Student: Which surface of the target does this nanobody cover? The target is a bacterial DUF1801 domain-containing protein.

Target sequence: METFLVKLSEEEKDIINTMRKIILETDLKVKERVGDIMSSKNCFLYEEDGVFKYGLAKTKNHFTFHSMVMYANPPVHKFIVENSKSLKIQKGCINFNTSNEFPLELFKEFLTISAKTDFTPVINHYKTKK

Starting nanobody: QVQLQESGGGLVQAGGSLRLSCAASGSSLDGYDVGWYRQAPGKLRELVAAIDFFGLTKYADSVKGRFTISRDNAKNTVYLQMNSLKAEDTAVYYCNAENPWDPDEGDYWGQGTQVTVSS

Here is the predicted structure of the unmutated complex.
Amino acid sequence: METFLVKLSEEEKDIINTMRKIILETDLKVKERVGDIMSSKNCFLYEEDGVFKYGLAKTKNHFTFHSMVMYANPPVHKFIVENSKSLKIQKGCINFNTSNEFPLELFKEFLTISAKTDFTPVINHYKTKK
Amino acid sequence: QVQLQESGGGLVQAGGSLRLSCAASGSSLDGYDVGWYRQAPGKLRELVAAIDFFGLTKYADSVKGRFTISRDNAKNTVYLQMNSLKAEDTAVYYCNAENPWDPDEGDYWGQGTQVTVSS
């Protein structure tokens, strides 16, 4: 199954692939797979113990980074809001166009903080729910 | 597209109780943060209670200990139990749903339900 990468420019592919690498190198507890995030098809999903943690998706006009860590942890959300100049941020997601909006150094710092954040409460929520 | 319909408002004596319901249609509320807001004549709309995706709740100071928000995702409904009502609780109460996973999706609001607390 194709991912959204096949439709991207070489610069955009490089940026997204670098973000994928940062996620996997920074958060050693996640596993990448291809799947759907809500209405976004063929995205990159990152799961800890089978529970959704992060996602990289593309909408028609923007890229989206999804974070259950940010959603569940207000200090993580506050960090990215306060250090962003152009990101469009909701409680659980960050929309961006290409590299100019989401500097990779900021993304790496955000992932470093996210990987250090205890994800067990989210895991327990989903394990006890079903 | 989410459509929200409030119900359960009405006239009640001070010290009494009401339960408001916010029923959603069109889409599941399972991914949404839901809040109850109120607006009294001549005042700004204010948050009363919110319940997030995980069921974590927060309340305005003026209603803590008296109001309880809850969600039943199987019924696609959010409730506001209002106890020990006071005259200052008189307002139109609105249900709001927000998608925390999409900054481009706007909020959804119901049309409101009147709560009137008489002495």
């Amino acid at each position: 199954m194709e991912t959204f990468l096949v439709k991207l420019s070489e610069e955009e592919k490089d940026i997204i692939n670098t973000m994928r690498k940062i996620i996997l190198e920074t958060d050693l507890k996640v596993k990448e797979r291809v799947g759907d995030i809500m209405s976004s098809k063929n995205c990159f999903l990152y799961e800890e113990d089978g529970v959704f943690k992060y996602g990289l998706a593309k909408t028609k006009n923007h890229f989206t980074f999804h974070s259950m860590v940010m959603y569940a942890n207000p200090p993580v959300h506050k960090f990215i809001v306060e250090n962003s100049k152009s990101l469009k941020i909701q409680k659980g997601c960050i929309n961006f166009n290409t590299s100019n909006e989401f500097p990779l150094e900021l993304f790496k710092e955000f992932l470093t903080i996210s990987a250090k954040t205890d994800f067990t409460p989210v895991i327990n929520h989903y394990k006890t729910k079903k | 597209q989410v459509q929200l319909q409030e119900s359960g408002g009405g006239l009640v004596q001070a010290g009494g109780s009401l339960r408001l319901s916010c029923a959603a249609s069109g889409s599941s509320l399972d991914g949404y943060d839901v809040g109850w807001y109120r607006q009294a004549p001549g005042k700004l709309r204010e948050l009363v209670a919110a319940i997030d995706f995980f069921g974590l709740t927060k309340y305005a100071d003026s209603v803590k200990g008296r109001f309880t928000i809850s969600r039943d995702n199987a019924k696609n409904t959010v409730y506001l139990q209002m106890n020990s009502l006071k005259a200052e609780d008189t307002a139109v109460y609105y249900c709001n749903a927000e998608n925390p996973w999409d900054p481009d999706e706007g909020d959804y609001w119901g049309q409101g339900t009147q709560v009137t607390v008489s002495s």

Tutor: It covers a helical patch formed by the target's M68, Y71, A72, V122, H125 and Y126, plus nearby loops bearing M38, Q90, K91 and G92. Numbering runs sequentially along each chain, without an antibody scheme. The structures and binding effects here are predictions, presumably reasonable but not measured.

Student: The first mutant is P100Q in CDR3. The binder's P100 rests against the target's Y71 and K91 and makes a backbone hydrogen bond with G92. What happens?

Tutor: It is predicted to bind worse, and the model cannot place it reliably. Proline's rigid ring probably holds the loop in shape for that hydrogen bond. The starting design remains the current lead.

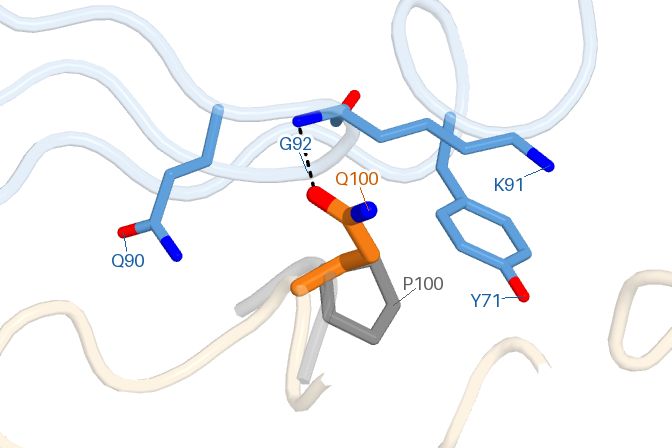
P100Q near the target's Y71, Q90, K91 and G92, with the old side chain gray, the new one orange and target residues blue. Here and below, any dashes link polar atoms that lie close in one sampled model; the description keeps to bonds found in a majority of the models.

Student: What about F53I/F54L in CDR2? Both phenylalanines touch the target's M68, Y71 and Y126. F54 also reaches A72, V122 and H125, and F53's backbone hydrogen-bonds to Y71.

Tutor: That brings a large predicted gain and becomes the current lead. I53 keeps the packing and hydrogen bond with Y71, while L54 lies against Y71, A72, H125 and Y126. Contacts actually thin out, including the bond from the binder's E98 to the target's Q90. Smaller hydrophobic side chains may fit the helices more comfortably, though this mutant cannot separate their contributions.

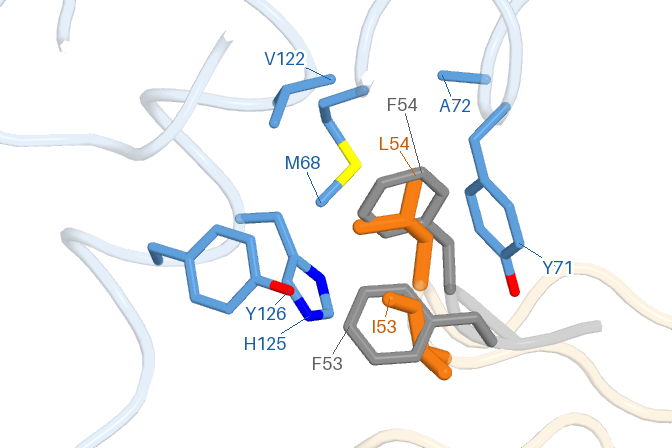
F53I/F54L beside the target's M68, Y71, A72, V122, H125 and Y126.

Student: Next is Y32F/D52N/I53P. The binder's Y32, in CDR1, touches the target's M38. D52, in CDR2, forms a salt bridge with K91, and both D52 and I53 contact Y71.

Tutor: It comes out far behind in the prediction, with no dependable bound structure. Asparagine lacks the charge for the salt bridge, and proline has no backbone NH and restricts the loop. Either could matter, as could the hydroxyl lost at 32.

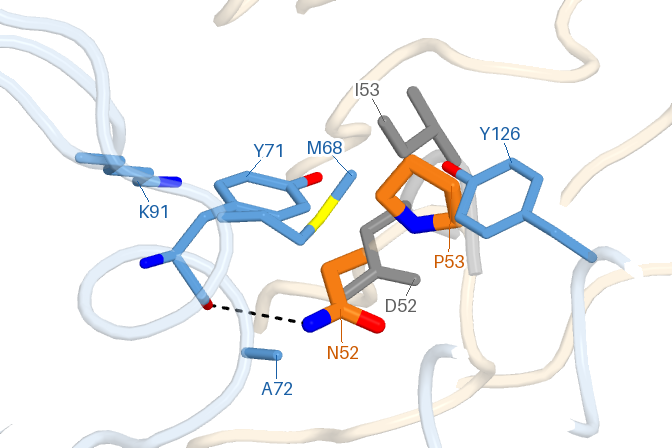
D52N and I53P near the target's M68, Y71, A72, K91 and Y126.

Student: And W101V? That CDR3 tryptophan spans the target's H66, S67, M68, Y71 and G92.

Tutor: The predicted loss is large, and the binding mode becomes uncertain. Valine is hydrophobic too, but presumably far too small to cover what the broad indole ring does.

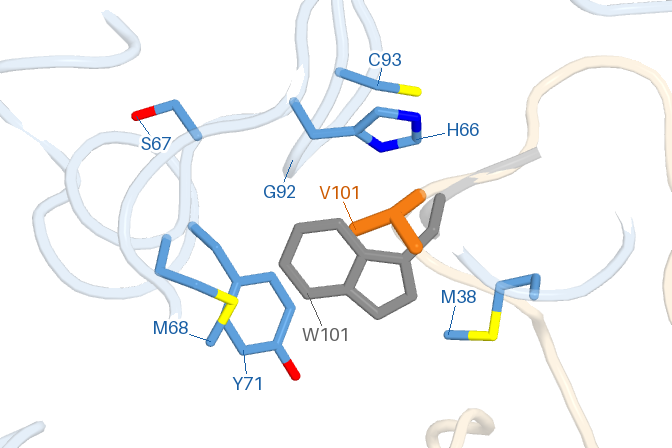
W101V among the target's M38, H66, S67, M68, Y71, G92 and C93.

Student: How does L54F/G55D/K58T fare, all in CDR2? L54 meets the target's Y71, A72, H125 and Y126, while G55 and K58 make no lasting contact.

Tutor: It is predicted to impair binding. F54 regains M68 and V122, D55 and T58 stay unengaged, and the binder's D52 stops packing against Y71. The larger ring may shift the loop, but the other substitutions could be responsible. Touching more residues at one position does not guarantee a better design.

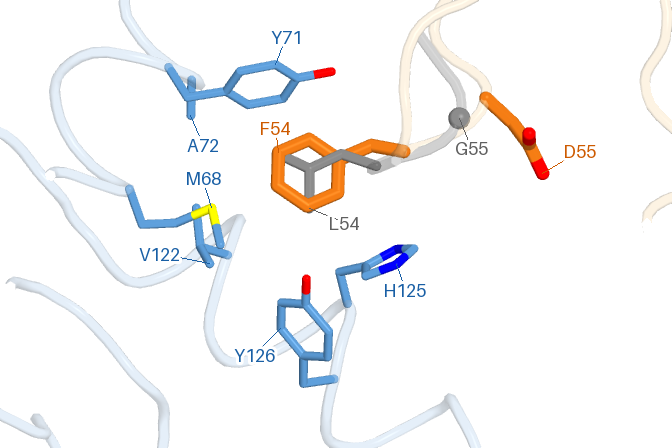
L54F and G55D near the target's M68, Y71, A72, V122, H125 and Y126.

Student: Consider G31R/D52E/L54V. G31, in CDR1, grazes the target's M38, D52 pairs with K91, and L54 sits on the helices.

Tutor: This is computed to be strongly unfavorable, and no trustworthy complex emerges. Glutamate keeps the charge but may overshoot the lysine, valine has less reach than leucine, and arginine adds charged bulk beside a methionine. The causes cannot be separated.

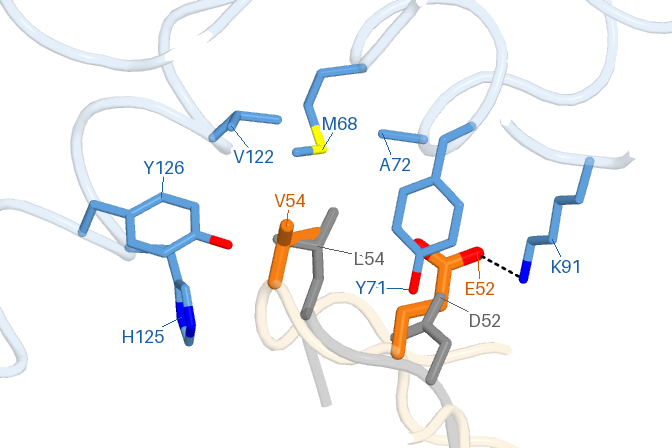
D52E and L54V near the target's M68, Y71, A72, K91, V122, H125 and Y126.

Student: What does G55F do? The binder's glycine there has no consistent partner on the target.

Tutor: It is predicted to improve binding, so the current lead now carries F55. The new ring lies against the target's H125, plausibly extending the covered surface along that helix. As a lone substitution, it earns the credit.

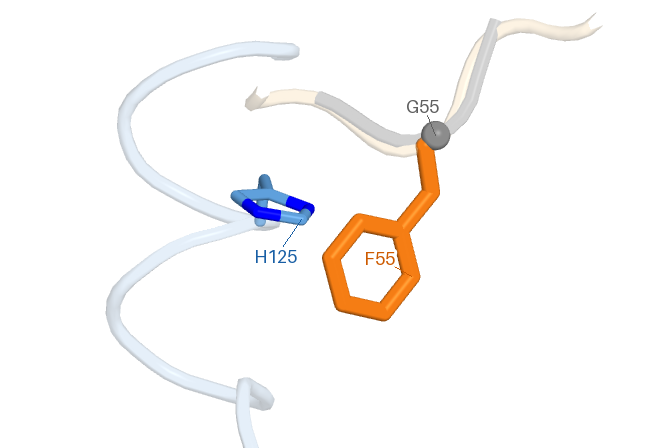
G55F beside the target's H125.

Student: Then D30Q/I53L. D30, in CDR1, makes no regular contact. In the current lead, I53 touches the target's M68 and Y71, and its backbone hydrogen-bonds to Y71 and H125.

Tutor: The mutant comes out behind in the prediction. L53 keeps both hydrogen bonds and the Y71 packing but loses M68, although the binder's N99 picks up M38. Since Q30 stays unengaged, I suspect isoleucine's branching near the backbone suits this spot better, but that is not isolated.

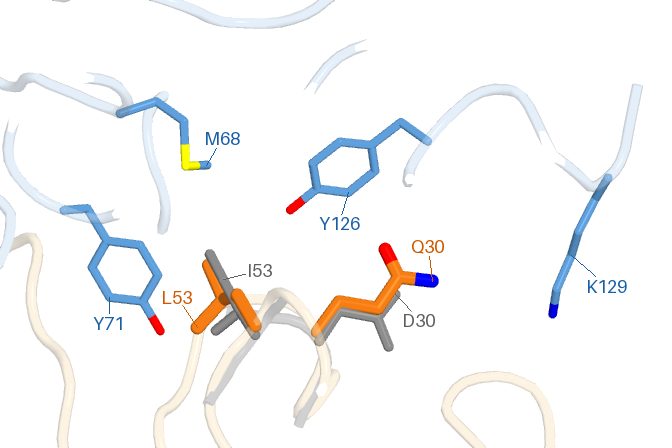
D30Q and I53L with the target's M68, Y71, Y126 and K129.

Student: What about D30R, reversing the charge of that same non-contacting binder residue?

Tutor: Predicted binding is essentially unchanged, and the current lead keeps D30. Arginine finds no stable partner either, which probably explains why the charge matters so little.

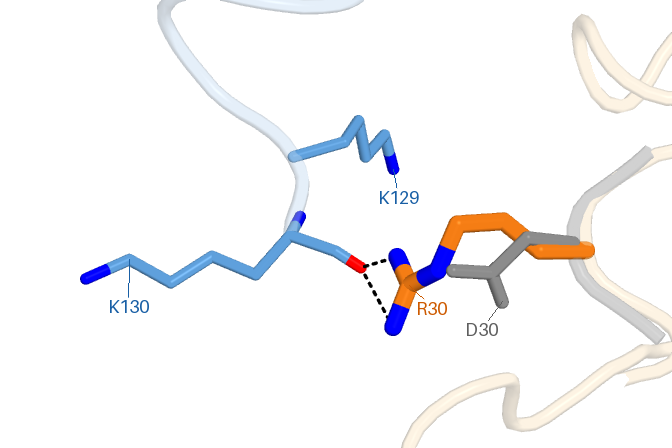
D30R with the target's K129 and K130.

Student: And I53F alone? The isoleucine contacts the target's M68 and Y71, with backbone bonds to Y71 and H125.

Tutor: It is predicted to bind much worse. F53 still touches M68 and Y71, but the H125 bond disappears. The binder's L54 also loses V122, a contact it has in the current lead, and W101 loses H66. The ring seems to push its neighbors out of position, which suggests that F53I contributes to the earlier predicted gain.

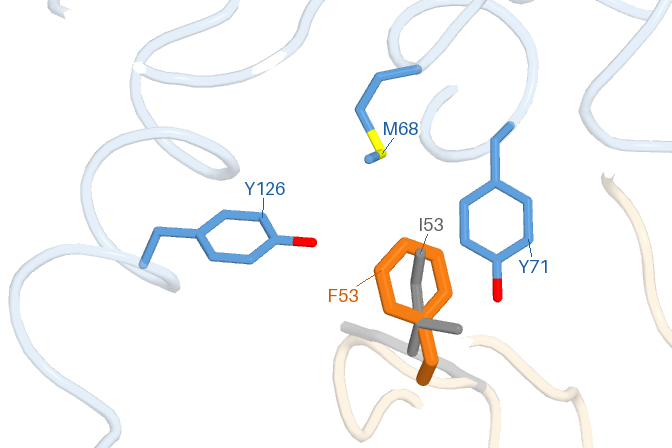
I53F beside the target's M68, Y71 and Y126.

Student: Next, D30H/L54E/F55M. D30 is unengaged, L54 now contacts the target's M68, Y71, A72, V122, H125 and Y126, and F55 rests on H125.

Tutor: The result is a large predicted loss, without a credible docked arrangement. Glutamate is my main suspect, since burying a charge in a mostly nonpolar patch is costly. Losing the ring at 55 may add to it.

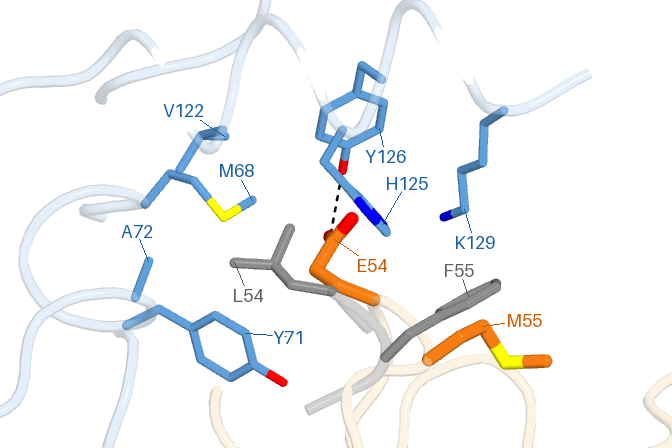
L54E and F55M near the target's M68, Y71, A72, V122, H125, Y126 and K129.

Student: How about D30Y/D52Y? Of the two aspartates, only D52 engages the target, against Y71 and in the salt bridge with K91.

Tutor: That falls far behind in the prediction, and its placement is unreliable. Tyrosine at 52 removes the charge and adds bulk beside Y71. Given that position 30 tolerates arginine, D52Y is the likelier cause.

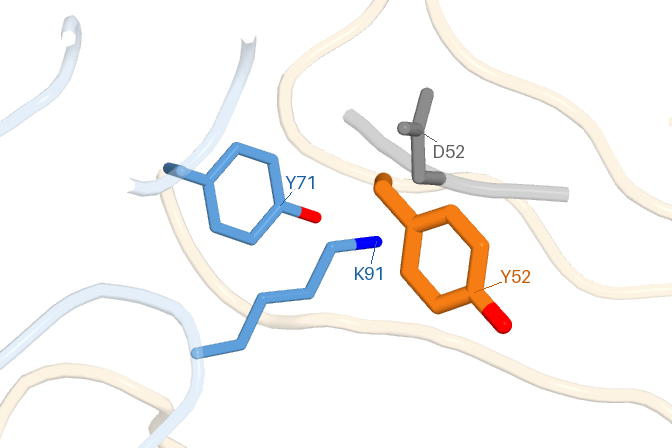
D52Y beside the target's Y71 and K91.

Student: What happens with G31A, where the binder's glycine only brushes the target's M38?

Tutor: It comes out level in the prediction and is not carried forward. A31 settles against M38, but the binder's Y32 loses its own contact there, so one interaction may simply replace another.

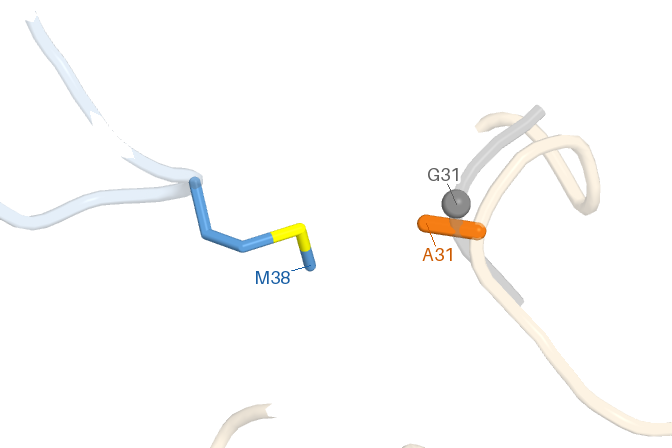
G31A beside the target's M38.

Student: Now G31I/D102S/P103A. G31 skims the target's M38. In CDR3, D102 lightly touches S39, Q90 and C93, and P103 leans on N95.

Tutor: This is computed to be favorable, and all three substitutions enter the current lead. I31 lies against M38, S102 grazes M38, Q90 and C93, and A103 meets Q90. The binder's Y32 gives up M38, and W101 loses a contact with the target's F52. Isoleucine may cover the methionine better than alanine does, or CDR3 may settle better without the charge and the proline. None can be credited individually.

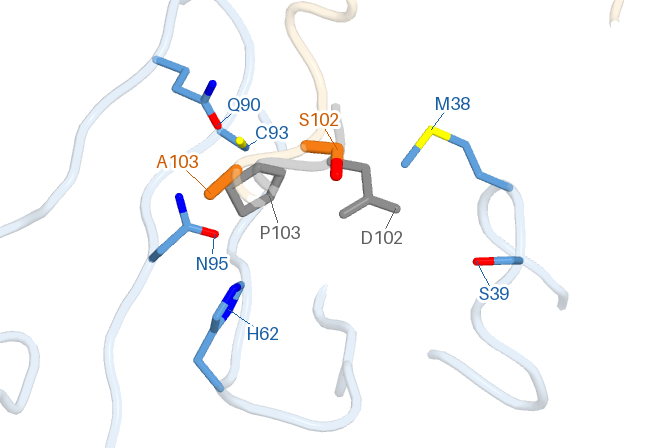
D102S and P103A near the target's M38, S39, H62, Q90, C93 and N95.

Student: And I53Y/L54Q/F55D? I53 contacts the target's M68 and Y71, L54 covers Y71, A72, V122, H125 and Y126, and F55 now reaches both H125 and K129.

Tutor: It is predicted to impair binding severely, and the model finds no convincing way to dock it. Tyrosine resembles the phenylalanine that fares badly at 53, while glutamine and aspartate make a hydrophobic face polar. All three may contribute.

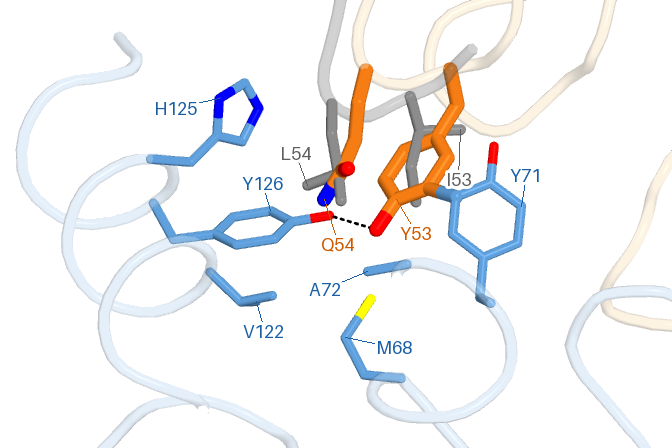
I53Y and L54Q near the target's M68, Y71, A72, V122, H125 and Y126.

Student: What about A103V? The binder's alanine touches the target's Q90.

Tutor: The prediction shows no appreciable change, so A103 stays. Valine keeps Q90 and adds N95, but extra nonpolar contact with these polar residues apparently offers little.

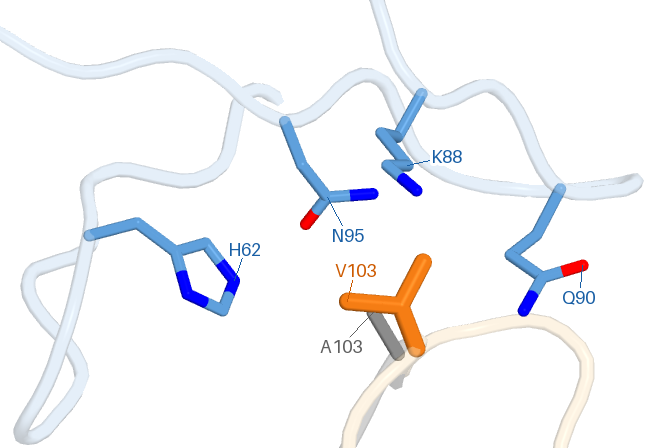
A103V near the target's H62, K88, Q90 and N95.

Student: Then D33N/S102D/A103Q. D33, in CDR1, packs against and hydrogen-bonds to the target's Y71, and forms a salt bridge with K91. S102 grazes M38, Q90 and C93, and A103 touches Q90.

Tutor: The mutant is predicted to bind far worse, with no well-defined complex. Aspartate at 102 is present in earlier leads, so losing D33's charge seems a likelier explanation, although glutamine at 103 cannot be excluded.

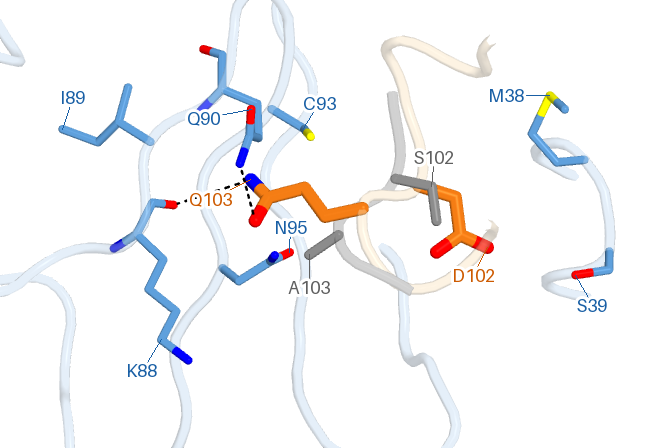
S102D and A103Q near the target's M38, S39, K88, I89, Q90, C93 and N95.

Student: Which design is best overall?

Tutor: The one carrying G31I/F53I/F54L/G55F/D102S/P103A. It is predicted to bind far better than the start, and its interface is modelled with confidence.

Final sequence: QVQLQESGGGLVQAGGSLRLSCAASGSSLDIYDVGWYRQAPGKLRELVAAIDILFLTKYADSVKGRFTISRDNAKNTVYLQMNSLKAEDTAVYYCNAENPWSADEGDYWGQGTQVTVSS

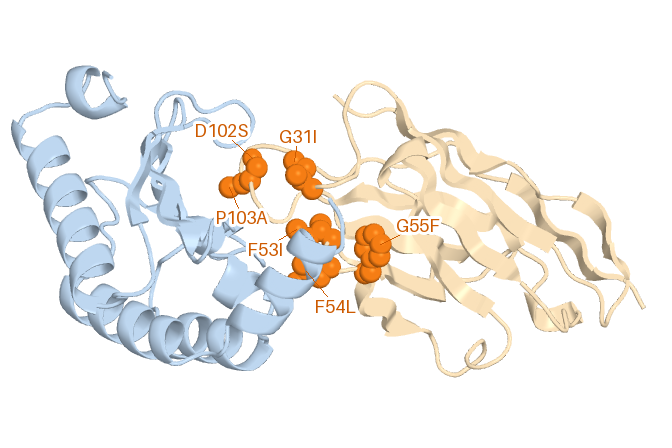
The final complex, with the target pale blue, the binder pale orange and the side chains that differ from the start as orange spheres.

Student: So what does this target want from a binder?

Tutor: The predictions favor a binder that surrounds the target's Y71 and pairs K91 with two short acidic side chains, the binder's D33 and D52. In CDR3, they favor rigid P100, whose backbone bonds to G92, and a broad W101 ring reaching from M38 across to M68 and Y71.

On the helical patch, they favor hydrophobic side chains of the right shape: isoleucine at binder position 53, leucine at 54, and phenylalanine at 55 against the target's H125 and K129. I31 on the target's M38 and small residues at 102 and 103 are favored as a group, while positions 30 and 103 show some tolerance.

The clearest things to avoid are phenylalanine at 53, shrinking W101 and giving up P100. Mutants that alter D33 or D52, or put polar residues at 54, also fare badly in the predictions, though always alongside other substitutions.